Design review of an antibody Fv against a type III secretion system chaperone

The target was a type III secretion system chaperone from Hydrogenophaga sp. IBVHS2.

Target sequence: MPPPERLLNELQTVMPMLALHATDGASVWQLQMCPHVIRLRWLDNPARLELTLAIGELPDDAPAALYQALLAYNGVAGLNRSMRVASEGPGHALHLLCDQPAGACSAADLQAALLDLIDAAQSVQIWLHVQLDSELATADEILSLH

Starting Fv, numbered sequentially along each chain: VH: EVQLVQSGAEVKKPGASVKVSCKASGYSFTDFIMYWVRQAPGQGLEWIGEIDPYEGKENFNEKFKSRATLTVDTSTSTAYLELSSLRSEDTAVYYCARYDFFEYWGQGTLVTVSS VL: DIQMTQSPSSLSASVGDRVTITCKASQNINRNLAWFQQKPGKAPKGLIYSASNLASGVPSRFSGSGSGTDFTLTISSLQPEDFATYYCQQRFTPPPTFGQGTKVEIK

Co-folded model of the target and the binder:
Amino acid sequence: MPPPERLLNELQTVMPMLALHATDGASVWQLQMCPHVIRLRWLDNPARLELTLAIGELPDDAPAALYQALLAYNGVAGLNRSMRVASEGPGHALHLLCDQPAGACSAADLQAALLDLIDAAQSVQIWLHVQLDSELATADEILSLH
Amino acid sequence: EVQLVQSGAEVKKPGASVKVSCKASGYSFTDFIMYWVRQAPGQGLEWIGEIDPYEGKENFNEKFKSRATLTVDTSTSTAYLELSSLRSEDTAVYYCARYDFFEYWGQGTLVTVSS
Amino acid sequence: DIQMTQSPSSLSASVGDRVTITCKASQNINRNLAWFQQKPGKAPKGLIYSASNLASGVPSRFSGSGSGTDFTLTISSLQPEDFATYYCQQRFTPPPTFGQGTKVEIK
Repeated sequence: MPPPERLLNELQTVMPMLALHATDGASVWQLQMCPHVIRLRWLDNPARLELTLAIGELPDDAPAALYQALLAYNGVAGLNRSMRVASEGPGHALHLLCDQPAGACSAADLQAALLDLIDAAQSVQIWLHVQLDSELATADEILSLH
Repeated sequence: EVQLVQSGAEVKKPGASVKVSCKASGYSFTDFIMYWVRQAPGQGLEWIGEIDPYEGKENFNEKFKSRATLTVDTSTSTAYLELSSLRSEDTAVYYCARYDFFEYWGQGTLVTVSS
Repeated sequence: DIQMTQSPSSLSASVGDRVTITCKASQNINRNLAWFQQKPGKAPKGLIYSASNLASGVPSRFSGSGSGTDFTLTISSLQPEDFATYYCQQRFTPPPTFGQGTKVEIK
């Protein structure tokens, strides 16, 4: 059984509401913790588990100040939580990411990381309100934060 | 109010191609894997493949890998299944489904392949 | 590929009966088993996820149990609207696979 599969079986014992879907030959997993969907990737260089949470979408004409605030998040607040915000692809989907070491990650470590990642979505929203001083259209309309 | 609405029934000749659409609404399209299943008359459910709209990455049942293509258009929240080199045994109802607690399926698209 | 084998292939029962359907996986899938109901002419509907969790809006007469390779769907008191075909599915080990189905007919 591949290492991610064994770790996820153990996680499911402590989180019985967790729904799992393996894709890409079991190198990628969709973890569902209603209402949240988190992707887990098994990565190399270094060997690690990358957790990804979608936190919103940006419009095509998002103001530069919003992007500047997100970049500043990565350099300050995100770094302090060992997390980062990224934007991918033509959909302007916004994601919050964190990594776990593959060889030392227990089910308890992974559970804690998942819960912190879900909680951290609000930290991005708070950061935006602070940095932008509420001068933009509400961050809630731009980001689909729960 | 999650809805998956599929394109209408198709009648095709052997050797042709068919493209079935599945328009999603009521949720963030890129957050969920979309998968496709078919059901031949009087038969069970058969998984065709899936696409992750987050990356556009496809995975297929080996049976269909050479003839099937899955795509998404994130600007319209629409997924597509294209099946080529149709045979009479491809006659089936084709469903799209959102990869979740199995709560949301499209209404199905009947594809009939006959000479 | 993980083979999912349902028993029985069909059954006949009366309103009020307790109905039990089993699903066996060819490999350990832990609790990662879903059950679907399909009525004639309709798309499948999710009933149970992760072996034992009821999907939203599913009547409490439906229950699921099992872990590893052996799973059971139970209808505690069969109702006329429960005439349908039932499928199990796993998506823990790619590719996702369905059982062959169990048709429940009313006597």

All structures and outcomes were computed rather than measured, with each replacement judged by the score of a predicted interface.

The first variant made VH Y99→L and VL T93→R in the starting design, the initial reference. VH Y99, in CDR-H3, rested against target H21, while VL T93, in CDR-L3, had no consistent partner. Together the replacements were predicted to be harmless, with no gain, and were not kept. The leucine only grazed target H21 and Q32, and the arginine formed a salt bridge with target E5. Among other shifts, VH F102 reached target C34 and VL S50 lost its hydrogen bond to the target L18 backbone. Gains and losses may have cancelled.

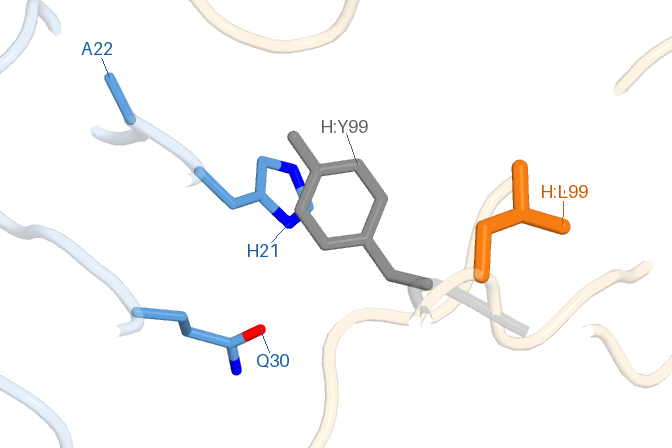
VH Y99→L beside target H21, A22 and Q30, with the old side chain gray, the new one orange and the target residues blue. In every panel, a dashed line is a polar contact in that particular model; some don't hold up in repeat predictions, and the text doesn't count them.

Next came VH D31→E in CDR-H1, where the aspartate only brushed target Q30, V37, R39 and A54. The score was about level, and the reference stayed. The longer glutamate made a salt bridge with target R39, lay against A54 and H95, and hydrogen-bonded to H95. The cost of ordering and desolvating a flexible, charged side chain may have offset these contacts.

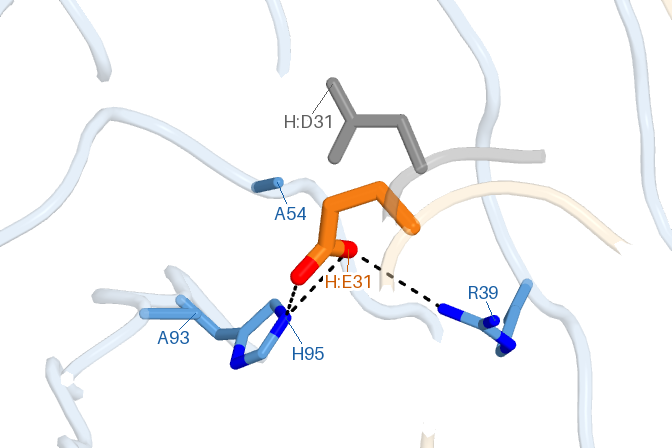
VH D31→E with target R39, A54, A93 and H95.

VL R31→K was paired with VL P96→Y. The CDR-L1 arginine hydrogen-bonded to the backbone of target P16, and the CDR-L3 proline just reached target H21. This variant was predicted to destabilize the complex greatly and was dropped. It had no reliable modelled position on the target. A bulky tyrosine in place of a rigid proline could have distorted CDR-L3, or lysine could have missed the backbone bond, but the effects were not separated.

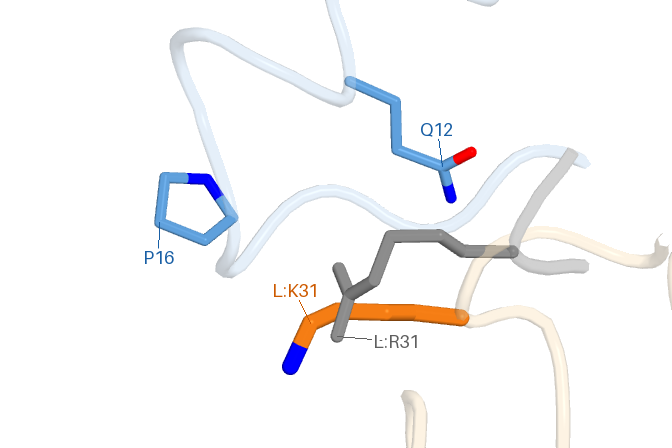
VL R31→K with target Q12 and P16.

VH D31→S returned to the aspartate that skirted target Q30, V37, R39 and A54. It was predicted to be harmless but no better, leaving the reference unchanged. Serine made only glancing contact with those residues and with target A93 and H95. Since a longer acid and a small neutral residue fared alike, this side chain probably contributed little.

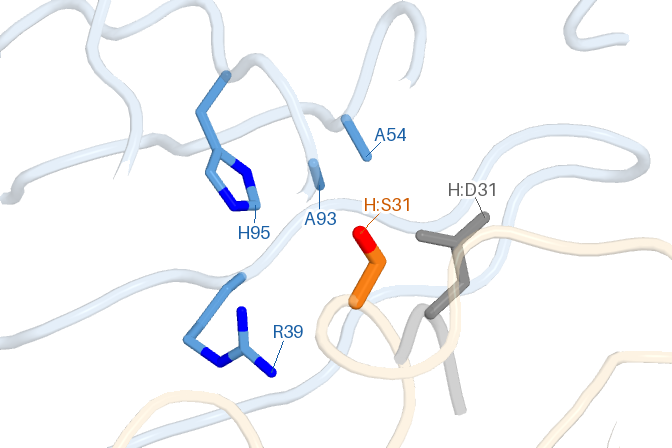
VH D31→S near target R39, A54, A93 and H95.

In CDR-H2, VH K57→H replaced a lysine that lay against target D24 and formed a salt bridge with it. The variant was inferior by the score and was set aside. Its placement was uncertain, but histidine, being shorter and mostly uncharged at neutral pH, was probably a poor partner for the aspartate.

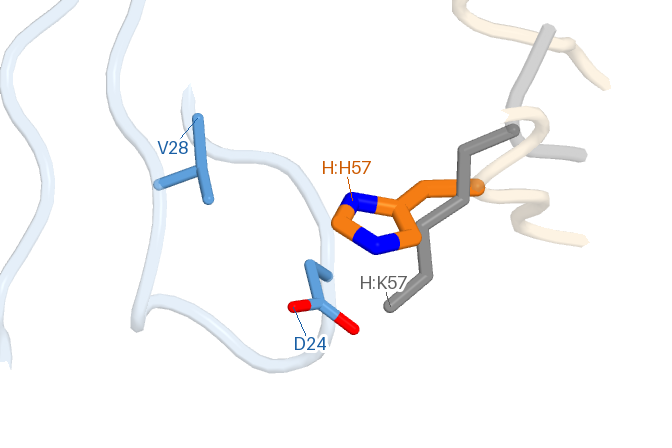
VH K57→H with target D24 and V28.

VL R91→G removed a CDR-L3 side chain that leaned on target H21, at a position whose backbone hydrogen-bonded to the backbone of target A22. The predicted harm was large, and the arginine stayed. No dependable arrangement of the complex emerged. Glycine can still make backbone bonds, so the likelier causes were lost packing and a loop too flexible to hold that bond in place.

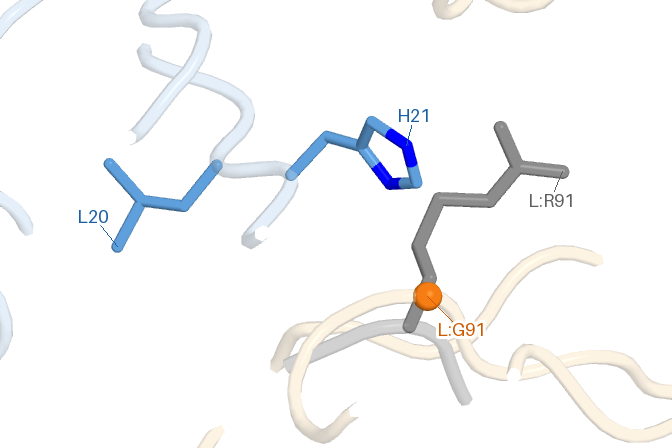
VL R91→G beside target L20 and H21.

VH D52→E and VH E55→M altered CDR-H2 acids that formed salt bridges with target R39 and R41, respectively. By the score the pair was far inferior, and it was discarded. The model could not settle how this Fv sat on the target. Methionine gave up the charge facing target R41, and glutamate may have overshot target R39; either could have been responsible.

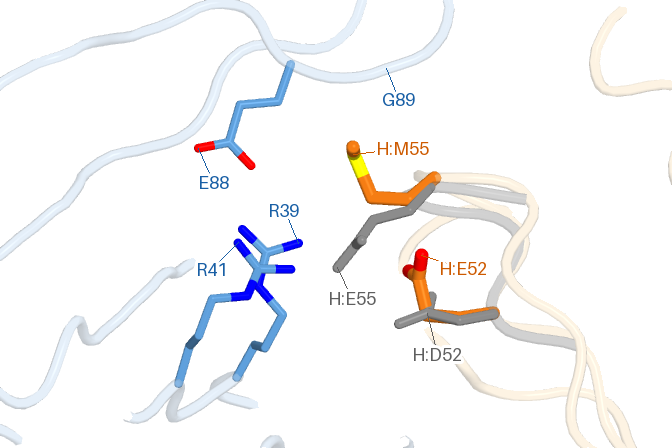
VH E55→M and VH D52→E with target R39, R41, E88 and G89.

VH D52→N then changed only the aspartate paired with target R39. It was predicted to be very harmful and was not adopted. The resulting geometry was unreliable. Asparagine is nearly the same size and shape as aspartate but neutral, which suggested that the negative charge opposite target R39 mattered.

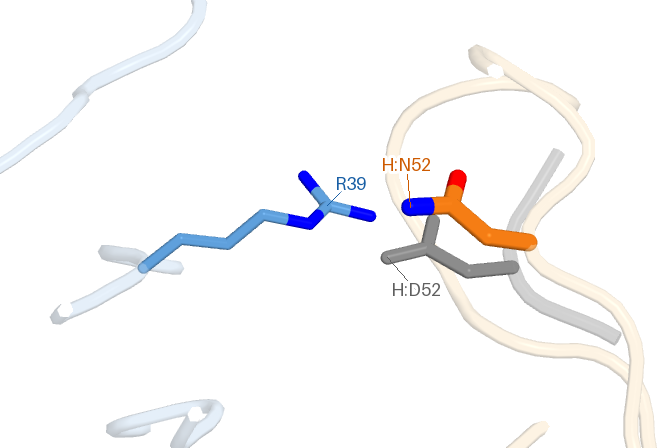
VH D52→N near target R39, with the variant laid onto the reference's pose.

VH Y99→F took the hydroxyl off the ring that rested against target H21. This was predicted to destabilize the complex, so tyrosine was retained. There was no trustworthy structure to inspect, and the reference showed no bond from that hydroxyl to the target, so the contacts did not explain the loss. Leucine had been tolerated here, but only alongside VL T93→R, which may have masked a cost.

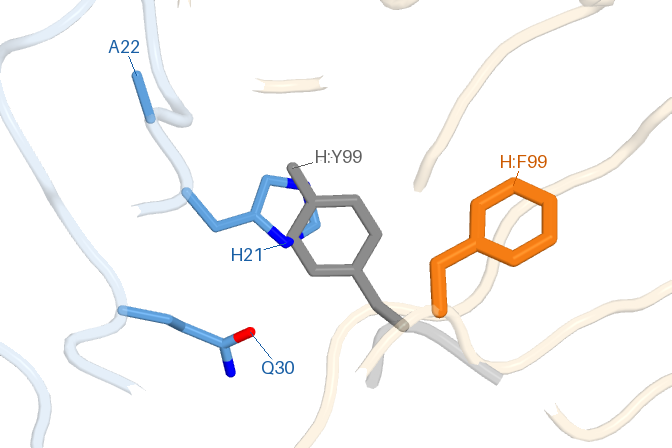
VH Y99→F with target H21, A22 and Q30.

Another variant combined VH F101→I with VL P94→T. The CDR-H3 phenylalanine sat against target Q32 and C34, and the CDR-L3 proline against target A22. The combination proved inferior by the score and was not kept. Its contacts could not be read with confidence. Each replacement reshaped a packing surface, and this variant alone could not show which was at fault.

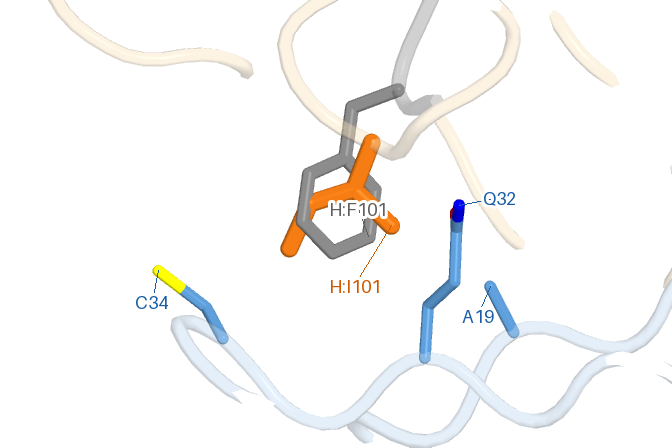
VH F101→I with target A19, Q32 and C34.

VL N30→E and VL R91→L followed. The CDR-L1 asparagine touched target N9 and hydrogen-bonded to Q12 on the same helix, while the arginine engaged target H21 and A22. Strong destabilization was predicted, and the reference stood. The Fv again lacked a well-defined position. The result fitted a need for arginine at VL 91, as the glycine variant had suggested, although the new charge beside the target helix could also have hurt.

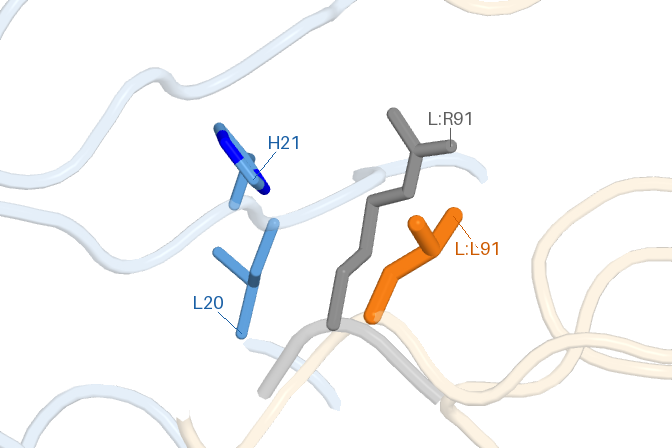
VL R91→L beside target L20 and H21.

VH F101→I was then made alone, replacing the ring that contacted target Q32 and C34. It was far superior by the score and became the reference. Isoleucine kept those contacts, while VH F102 now met target C34, VL Y49 met target M17, and VH D31 gained a backbone hydrogen bond to target R39. The smaller, branched side chain may have let both domains settle closer. By comparison, VL P94→T was the likely liability in the earlier pair, perhaps because proline held CDR-L3 in shape.

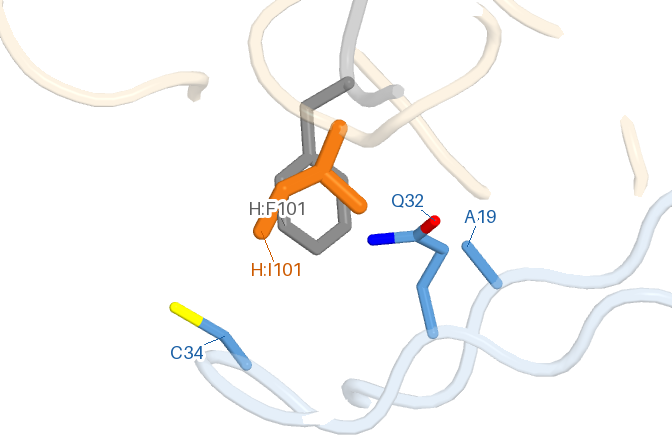
VH F101→I near target A19, Q32 and C34.

On this new reference came VH Y27→E and VH I33→M, both in CDR-H1. The tyrosine had no lasting contact with the target, whereas the isoleucine touched target T23 and made a backbone hydrogen bond to Q30. The pair was predicted to be helpful, and both replacements joined the reference. The glutamate also found no steady partner. Methionine preserved the isoleucine's contacts and extended over target Q30 and R39, and VH D52 and Y54 gained packing against R39. Its long, flexible side chain plausibly fitted the strand surface better, but a contribution from VH Y27→E could not be excluded.

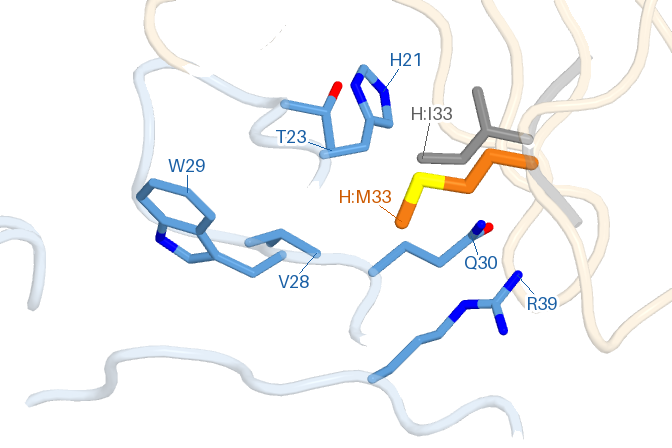
VH I33→M with target H21, T23, V28, W29, Q30 and R39.

VH E50→Q was tried with VL N32→D. The CDR-H2 glutamate hydrogen-bonded to target H21 and T23, and the CDR-L1 asparagine hydrogen-bonded to target Q12 while lying against L20. These replacements were predicted to be severely harmful, and neither was carried forward. No convincing orientation was found. Both kept shape but changed charge, so the cause may have been a weaker hydrogen-bond acceptor at target H21 and T23, an acid beside the hydrophobic target L20, or both.

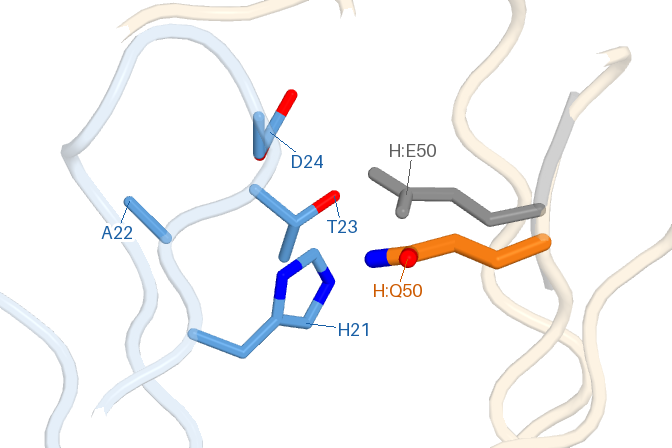
VH E50→Q with target H21, A22, T23 and D24, the variant laid onto the reference's pose.

VH Y99→W enlarged the residue that rested on target H21 and by then also made a backbone hydrogen bond to Q30. The variant was inferior by the score and was not kept. Tryptophan retained those contacts, added a hydrogen bond to target H21 and pressed against Q30, while VH D52 lost its packing against target R39. The larger ring may have shifted the fit at CDR-H2. With phenylalanine also inferior, the position seemed to suit tyrosine's particular size and polarity.

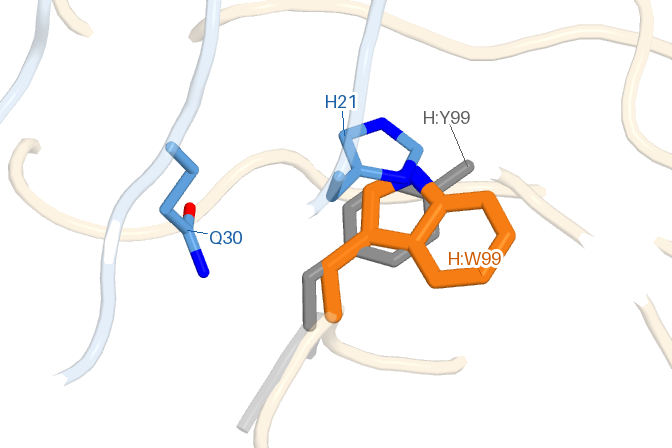
VH Y99→W beside target H21 and Q30.

The best design overall carried VH Y27→E, I33→M and F101→I, with VL unchanged. It was far superior to the start by the score, and its interface was predicted with confidence.

Final Fv: VH: EVQLVQSGAEVKKPGASVKVSCKASGESFTDFMMYWVRQAPGQGLEWIGEIDPYEGKENFNEKFKSRATLTVDTSTSTAYLELSSLRSEDTAVYYCARYDIFEYWGQGTLVTVSS VL: DIQMTQSPSSLSASVGDRVTITCKASQNINRNLAWFQQKPGKAPKGLIYSASNLASGVPSRFSGSGSGTDFTLTISSLQPEDFATYYCQQRFTPPPTFGQGTKVEIK

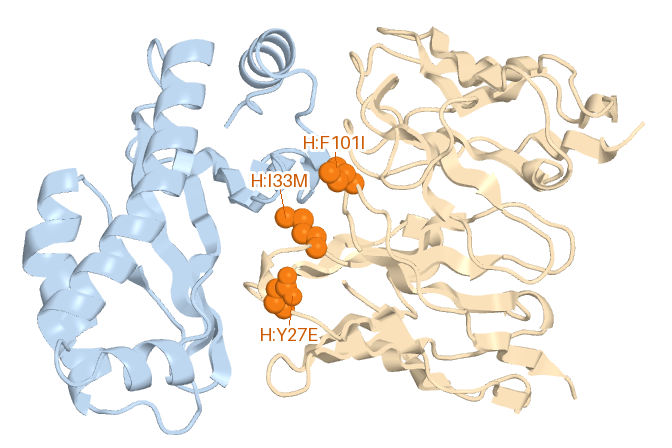
The whole final complex, with the target pale blue, the Fv pale orange and the side chains that differ from the start as orange spheres.

The predictions favored a binder that met the target's strands with matched charges and well-fitted hydrophobic side chains. In CDR-H2, that meant VH D52 opposite target R39 and VH K57 opposite target D24. Acids at VH 50, facing target H21 and T23, and VH 55, facing target R41, also looked worth keeping, though they were changed only in pairs. For packing, the predictions favored isoleucine over phenylalanine at VH 101 against target Q32 and C34, tyrosine at VH 99 against target H21, and probably methionine at VH 33, tested only with VH Y27→E.

In VL, they favored R91 against target H21 and A22, the rigid P94 nearby and, less certainly, the neutral amides N30 and N32 facing target Q12. VH 31 tolerated both glutamate and serine. The changes to avoid were removing the charge at VH 52 or 57, swapping the ring at VH 99, and stripping CDR-L3 of its arginine or, probably, its prolines. Extra contacts at the replaced residue did not by themselves make a complex more stable in prediction.